Interviewer: The target is a Nudix hydrolase domain-containing protein from Nitrobacteraceae.

Target sequence: MKYKQFAALPFRVEASELSILLITTRRKRRWSVPKGSPMLCKRPHRVAAIEAYEEAGLRGKIGRQALGRFKHSKRKGKRRILCEVALYPLQVKKQHGRFPERGQRKLIWLPASQAARRVHRGKLRRLIESFARVHAKRH

Starting nanobody, numbered sequentially along the chain: QVQLQESGGGLVQAGGSLRLSCAASGNSFSLLSMGWYRQAPGKEREFVAAIFFYGLTKYADSVKGRFTISRDNAKNTVYLQMNSLKPEDTAVYYCASWNEKYWGQGTQVTVSS

Co-folded model of the target and the binder:
């Protein structure tokens, strides 16, 4: 059985430019997206939105449908376990200066192509690139 | 790190009222959205009410109009006012952060007919 997580892809559009917010992971400080484990009474896209606020101070409109999924291994004790992460688009409407995990991670807004190059994982990169292509066709 | 402690549970007759309190310890309580959950014997834990850090509240359909969630950020406390109590409200009531990372120990509410 694979463990599941839910992540937000935070984005905004300013002057027709699509930007993505990335955050660093806590341990290895790799550029990634806010994510978290299932919650008892929350649907997956709600979990993604909650974690985006907790980890990066973001609020906005969260999409109900996943953009796609990517996998990563994480350490649990002395074992490595496989996690499947569903990624949901978050159109950022507000970025709070104070939030629960403030100071624990670096945050950076980047144009979408630069954000795609900055992430460590190839599947996450491809999801960002695909999101940007779909956005460009609509605008 | 946040620790939560509920109080105010007890035995009450149907139609009566109780007020639950949840005291939070630790910094940054005002940044947290908070919720009340409950678990009846043999049933799964279910959502009851939430109050967001920006003031919005939400309620389960089964308690709308009867329960009111509120908070006092100066006292680091969340409240649940429960009116018009019914036997089916009998459960252990838990205070929790909205991200479900922090939970209280629970307080028993028993509504007798």
């Amino acid at each position: 059985m694979k463990y599941k997580q839910f992540a937000a892809l935070p984005f905004r559009v300013e002057a027709s430019e699509l930007s993505i917010l990335l955050i660093t992971t806590r341990r290895k400080r790799r550029w990634s997206v806010p994510k978290g484990s299932p919650m008892l009474c929350k649907r997956p896209h709600r979990v993604a939105a909650i974690e985006a606020y907790e980890e990066a101070g973001l609020r906005g409109k969260i999409g109900r449908q996943a953009l796609g999924r990517f996998k990563h291994s994480k350490r649990k004790g002395k074992r490595r376990i496989l996690c499947e992460v569903a990624l949901y688009p978050l159109q950022v409407k507000k970025q709070h200066g104070r939030f629960p995990e403030r100071g624990q991670r670096k945050l950076i807004w980047l144009p979408a192509s630069q954000a795609a190059r900055r992430v460590h994982r190839g599947k996450l990169r491809r999801l960002i690139e695909s999101f940007a292509r779909v956005h460009a066709k609509r605008h | 790190q946040v620790q939560l402690q509920e109080s105010g549970g007890g035995l009450v007759q149907a139609g009566g009222s109780l007020r639950l309190s949840c005291a939070a310890s630790g910094n940054s309580f005002s940044l947290l959205s908070m919720g009340w959950y409950r678990q009846a014997p043999g049933k799964e834990r279910e959502f009851v009410a939430a109050i967001f850090f920006y003031g919005l509240t939400k309620y389960a359909d089964s308690v709308k109009g009867r329960f009111t969630i509120s908070r006092d950020n100066a006292k680091n406390t969340v409240y649940l006012q429960m009116n018009s109590l019914k036997p089916e409200d009998t459960a252990v009531y838990y205070c929790a952060s909205w991200n479900e990372k922090y939970w209280g120990q629970g307080t028993q509410v028993t509504v007798s007919s």

Designer: The structures and binding outcomes all come from evaluating computer-modelled interfaces, not from measurement.

Interviewer: What does Tyr54Trp, in the binder's CDR2, do?

Designer: Computed binding is about unchanged. Either aromatic ring rests against target Arg59, and the larger one finds no new partner. The starting sequence remains the working design.

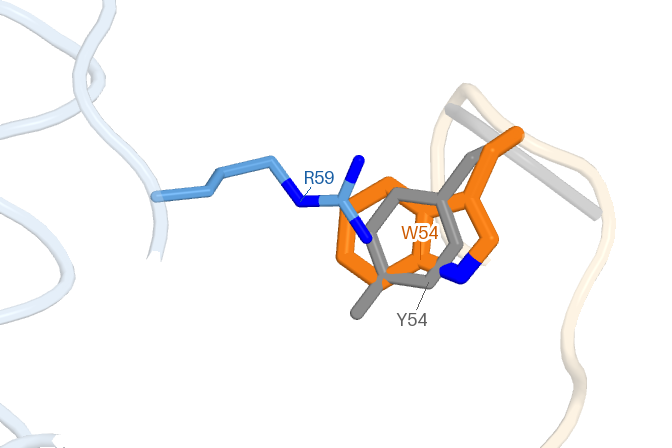
Tyr54Trp beside target Arg59, with the old side chain gray, the new one orange and target residues blue. Here and below, any dashes link polar atoms that lie close in one sampled model; the text counts only contacts that most of the models share.

Interviewer: What about Leu31Val in CDR1, with Asn99Asp and Glu100Asp in CDR3?

Designer: This mutant ranks far lower, with no reliable placement on the target. In the working design, Leu31 lies against target Arg98, Phe99 and Pro100, Asn99 hydrogen-bonds to target Glu54, and Glu100 forms a salt bridge with target Lys42. Asp99 may repel Glu54, and the other two replacements may be too short.

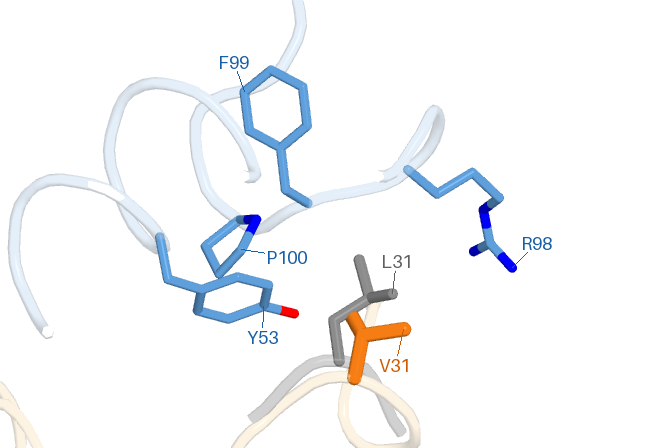
Leu31Val overlaid on the working design's pose, with target Tyr53, Arg98, Phe99 and Pro100.

Interviewer: And Phe53Pro in CDR2?

Designer: Predicted binding is weaker. Phe53 contacts target Tyr53, Arg59 and His96, whereas proline only grazes that tyrosine. Binder Tyr54 also loses Arg59, and binder Leu31 loses its backbone hydrogen bond to target Tyr53.

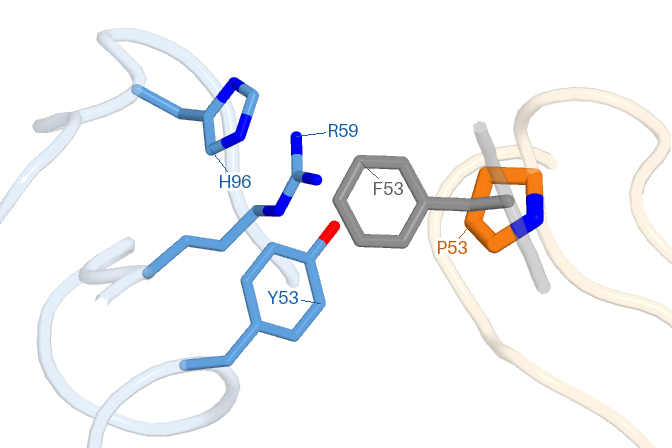
Phe53Pro with target Tyr53, Arg59 and His96.

Interviewer: How does Tyr54Trp fare alongside Asn99Ser?

Designer: It gives a large predicted gain and becomes the working design. Trp54 still meets target Arg59, Ser99 keeps the hydrogen bond to target Glu54, and binder Lys101 gains a salt bridge to that glutamate. Since Tyr54Trp alone changes little, serine appears decisive, at least with Trp54 present. Its smaller size may let the lysine approach.

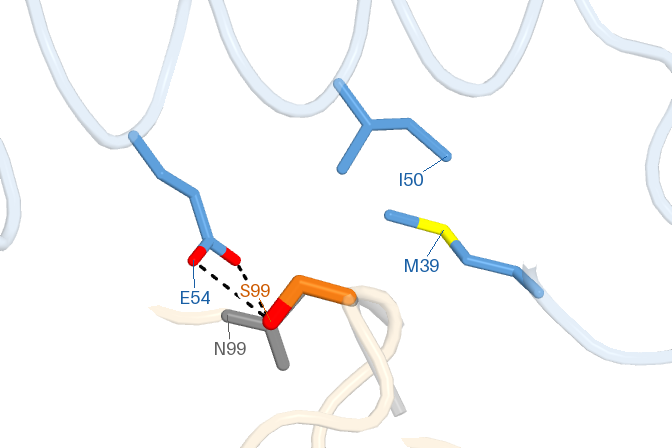
Asn99Ser with target Met39, Ile50 and Glu54.

Interviewer: What happens with Leu32Arg in CDR1, plus Glu100His and Lys101Arg in CDR3?

Designer: Computed binding goes down sharply. Arg32 adds a salt bridge to target Glu54, and Arg101 keeps those to target Glu51, Glu54 and Glu101. However, His100 offers target Lys42 a hydrogen bond in place of a salt bridge. Binder Ser99 loses its hydrogen bond to Glu54, while framework Tyr37 loses its bond to Lys42 and framework Arg45 leaves target Leu40. These losses seem to outweigh the new charge pair.

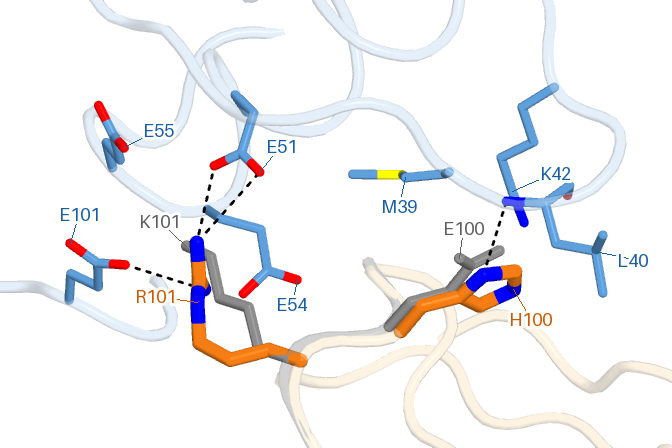
Glu100His and Lys101Arg with target Met39, Leu40, Lys42, Glu51, Glu54 and Glu101.

Interviewer: And Leu32Phe, Phe53Leu and, in CDR3, Trp98Leu?

Designer: They are predicted to be very harmful, and the binding arrangement becomes uncertain. Leu32 normally touches target Pro100, and Trp98 spreads across target Lys42 and Ile50. Leucine may cover that patch poorly, but the three effects cannot be separated.

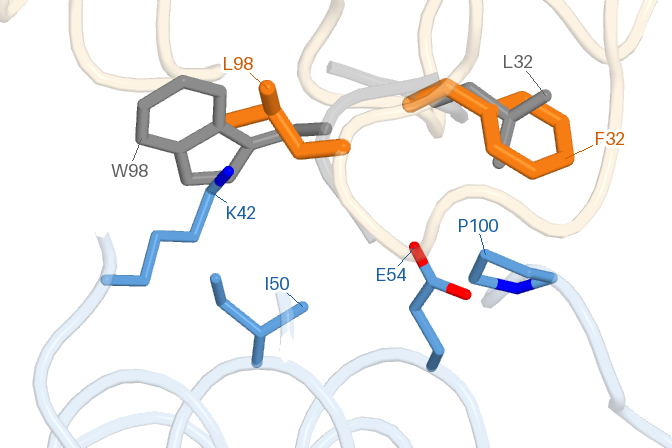
Trp98Leu and Leu32Phe with target Lys42, Ile50, Glu54 and Pro100.

Interviewer: What of Leu31Tyr, Trp54Tyr and Trp98Asp?

Designer: The mutant ranks far lower and yields no dependable complex. Aspartate removes the ring that covers target Lys42 and Ile50, while Tyr31 might crowd target Phe99 and Pro100.

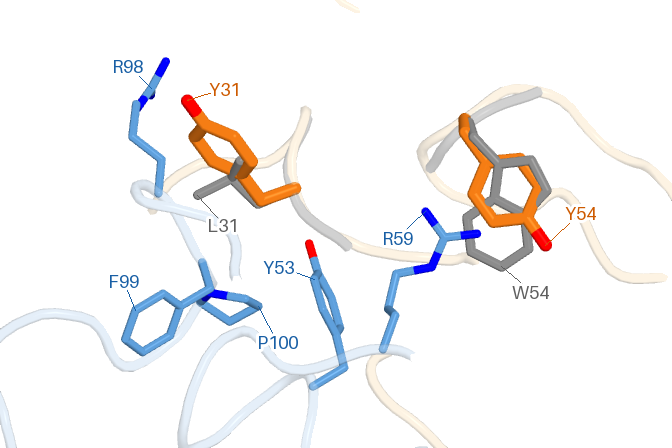
Leu31Tyr and Trp54Tyr overlaid on the working design's pose, with target Tyr53, Arg59, Arg98, Phe99 and Pro100.

Interviewer: Suppose Leu31Tyr comes with Leu32Ser and Lys101Gln?

Designer: That is a large predicted loss, with no trustworthy new contacts to inspect. Glutamine lacks the charge that pairs Lys101 with the target's glutamates, and serine offers target Pro100 less nonpolar surface. Either could contribute, as could the bulk of Tyr31.

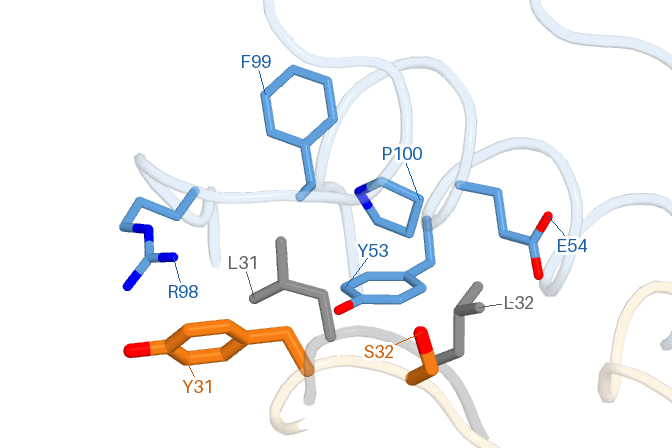
Leu31Tyr and Leu32Ser overlaid on the working design's pose, with target Tyr53, Glu54, Arg98, Phe99 and Pro100.

Interviewer: How about Leu32Tyr, Phe53Leu and Ser99Asp?

Designer: Predicted binding is much weaker, and the binder's position is unresolved. Aspartate would put a negative charge where Ser99 bonds to target Glu54. Repulsion is plausible, though the changes facing target Pro100 and Tyr53 may also matter.

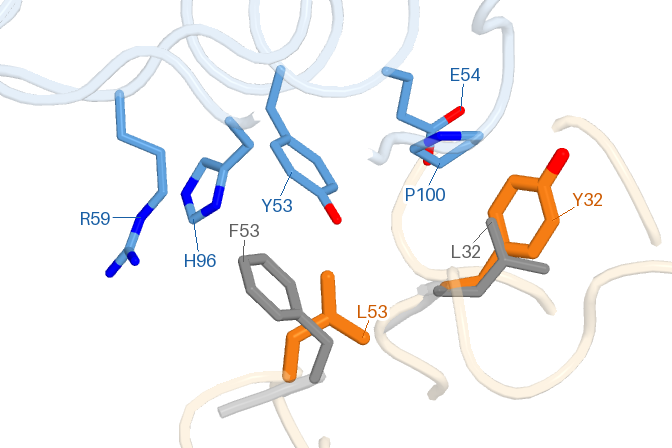
Phe53Leu and Leu32Tyr overlaid on the working design's pose, with target Tyr53, Glu54, Arg59, His96 and Pro100.

Interviewer: What do Trp54Tyr and Trp98Tyr do together?

Designer: The pair is predicted to be harmless but no better, so the working design stays. Tyr54 keeps target Arg59, and Tyr98 still covers target Lys42 and Ile50, though without the backbone hydrogen bond to Lys42. Smaller aromatic rings seem sufficient here.

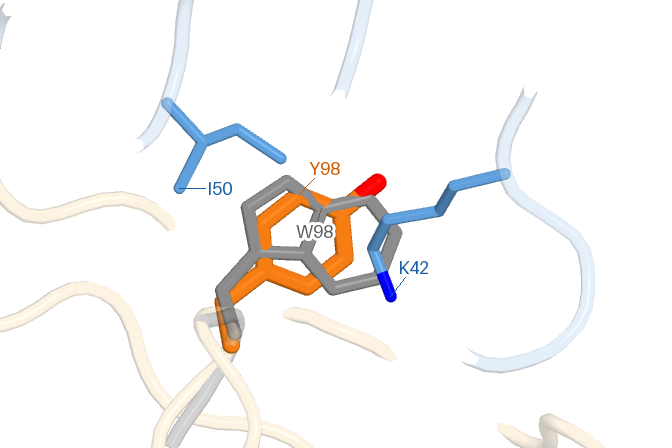
Trp98Tyr with target Lys42 and Ile50.

Interviewer: And Trp54Tyr with Ser99Asp?

Designer: Computed binding falls steeply, and the binder sits differently. Tyr54 trades target Arg59 for Phe11 and His135, while Asp99 trades target Glu54 for Gln65. Because the previous mutant tolerates Tyr54, I suspect repulsion between Asp99 and Glu54.

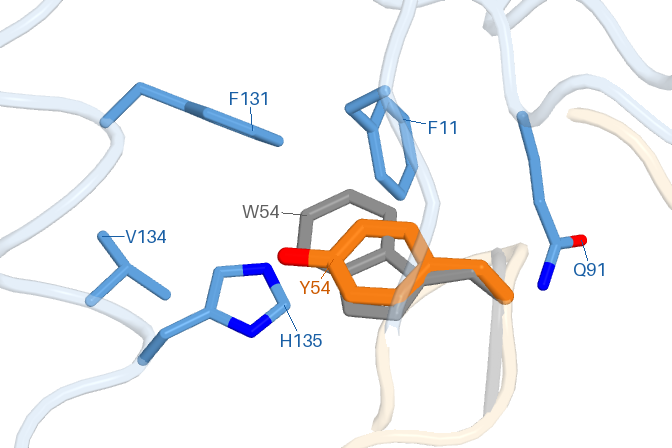
Trp54Tyr with the old binder overlaid on the new pose, near target Phe11, Gln91, Phe131, Val134 and His135.

Interviewer: What does Phe53Pro do in the current working design?

Designer: It ranks higher and is carried forward. Proline again gives up target Arg59 and His96 and only brushes target Tyr53. Now, though, binder Trp54 gains contact with that tyrosine, and framework Tyr37 shifts from target Leu40 to Cys41. Tryptophan may take over surface that Phe53 vacates, which could explain why the same edit hurts with tyrosine next door.

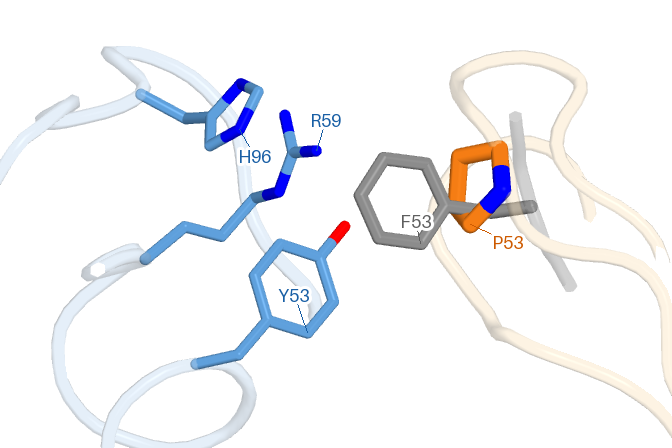
Phe53Pro with target Tyr53, Arg59 and His96.

Interviewer: Then what about Trp54Tyr alone?

Designer: Predicted binding is far weaker. Trp54 spans target Tyr53 and Arg59, but tyrosine merely skims target His96, and binder Tyr37 loses target Cys41. Beside Pro53, the larger ring apparently becomes necessary.

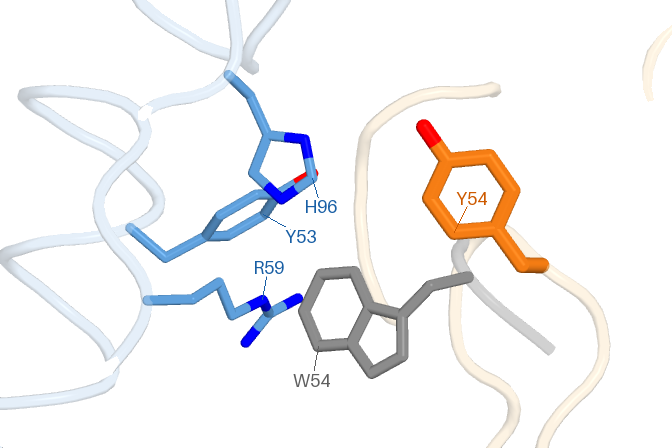
Trp54Tyr with target Tyr53, Arg59 and His96.

Interviewer: And Trp54Leu?

Designer: It brings a large predicted loss. Leucine holds no consistent contact with the target, and the hydrogen bonds from binder Leu31 to target Tyr53 and binder Tyr37 to target Lys42 disappear. New contacts, including binder Ser28 with target Pro100, do not compensate. Being hydrophobic seems insufficient at this position.

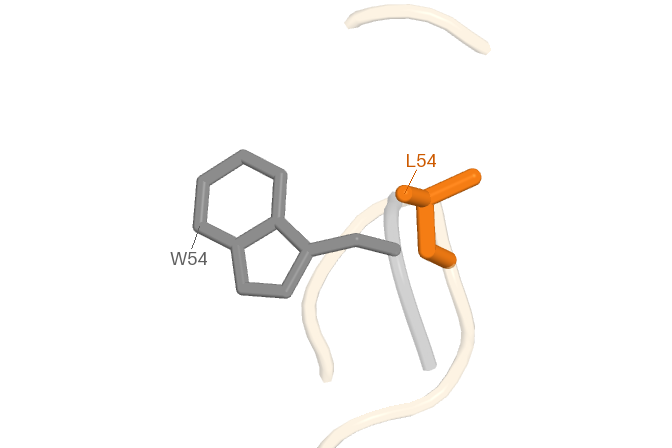
Trp54Leu with the old binder overlaid on the new pose.

Interviewer: How does Leu31Arg fare?

Designer: It ranks lower. Arginine keeps the backbone hydrogen bond to target Tyr53 and the contacts with target Phe99 and Pro100. But where leucine nestles against target Arg98, two positive charges now sit close together and probably repel.

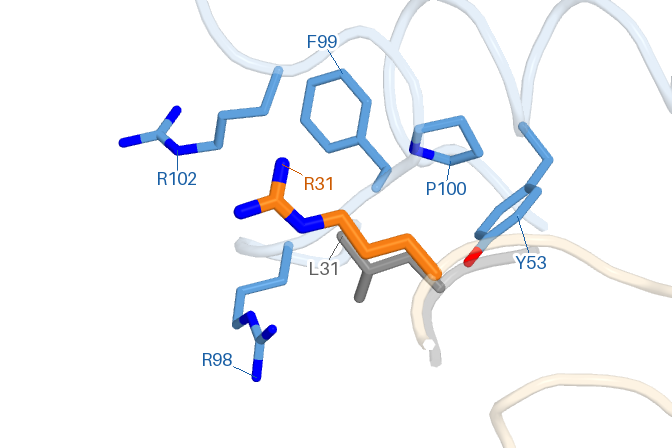
Leu31Arg with target Tyr53, Arg98, Phe99, Pro100 and Arg102.

Interviewer: What about Ser28Ile and Leu31Ala in CDR1, with Trp98Tyr?

Designer: Computed binding goes up, making this the working design. Ile28 settles against target Pro100, which serine hardly reaches. Ala31 gives up target Arg98 but keeps leucine's other contacts, and Tyr98 preserves those with target Lys42 and Ile50. Binder Tyr37 loses target Cys41, and binder Lys101 its bridge to target Glu54. The added nonpolar contact may explain the gain, but no edit is isolated.

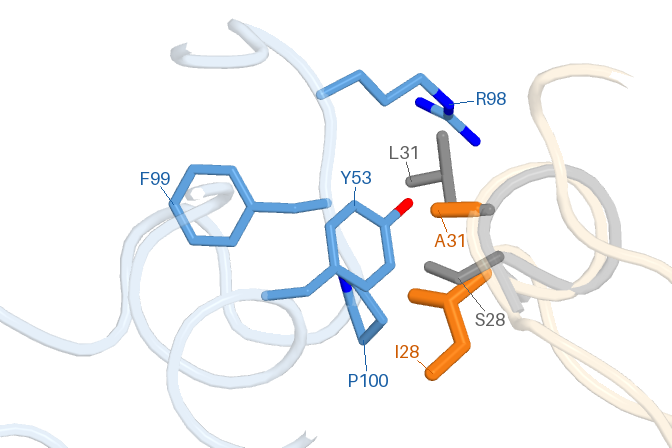
Leu31Ala and Ser28Ile with target Tyr53, Arg98, Phe99 and Pro100.

Interviewer: And Leu32Glu with Glu100Leu?

Designer: The mutant ranks far lower, with no convincing fit to the target, so the working design stays. Leucine cannot form the salt bridge that binder Glu100 makes with target Lys42, and Glu32 would put a charge against the nonpolar ring of target Pro100. Either or both could account for the predicted loss.

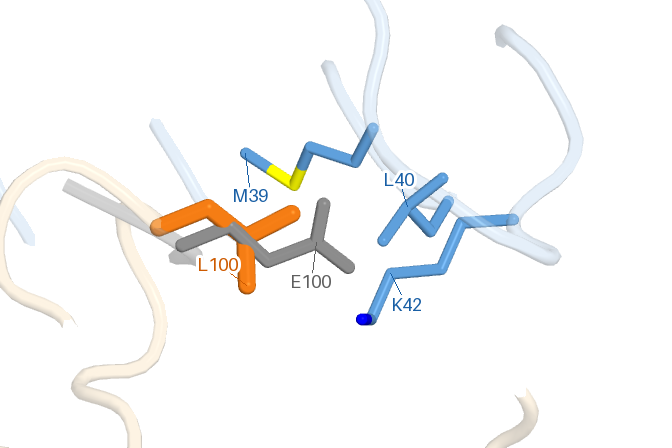
Glu100Leu overlaid on the working design's pose, with target Met39, Leu40 and Lys42.

Interviewer: Which design ranks highest overall?

Designer: The working design, carrying Ser28Ile, Leu31Ala, Phe53Pro, Tyr54Trp, Trp98Tyr and Asn99Ser. It ranks far above the start, and its interface is predicted with confidence.

Final sequence: QVQLQESGGGLVQAGGSLRLSCAASGNIFSALSMGWYRQAPGKEREFVAAIFPWGLTKYADSVKGRFTISRDNAKNTVYLQMNSLKPEDTAVYYCASYSEKYWGQGTQVTVSS

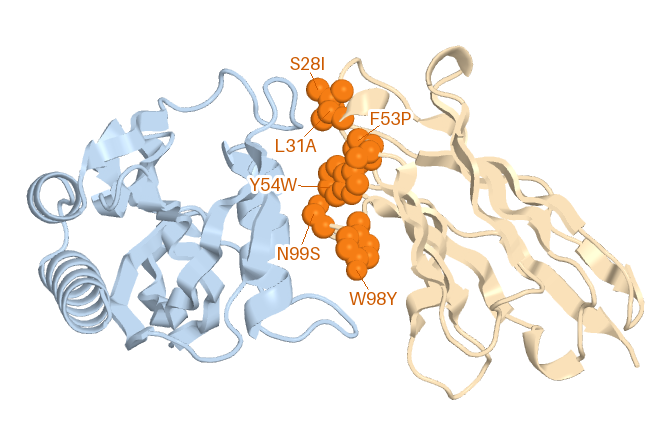
The final complex, with the target pale blue, the binder pale orange and side chains that differ from the start as orange spheres.

Interviewer: What does this target want from a binder?

Designer: In CDR3, the predictions favor an aromatic ring at 98 over target Lys42 and Ile50, and a small, neutral serine at 99 beside target Glu54. They also favor keeping complementary charges: Glu100 for target Lys42, and Lys101 for target Glu51 and Glu101. Framework Tyr37 bonds to that same target lysine, while framework Arg45 and Trp103 meet target Leu40.

In CDR2, they favor Pro53 together with Trp54, whose broad ring covers target Tyr53 and Arg59. In CDR1, they favor aliphatic side chains at 28, 31 and 32 around target Pro100, with binder Ser30 and the Asn27 backbone hydrogen-bonding to target Arg98.

They disfavor arginine at 31, and tyrosine or leucine at 54 beside Pro53. Every mutant with aspartate at 99, a nonaromatic residue at 98, or a replacement for Leu32 or Glu100 also ranks far lower, although those edits appear only in combinations, so their individual costs remain uncertain.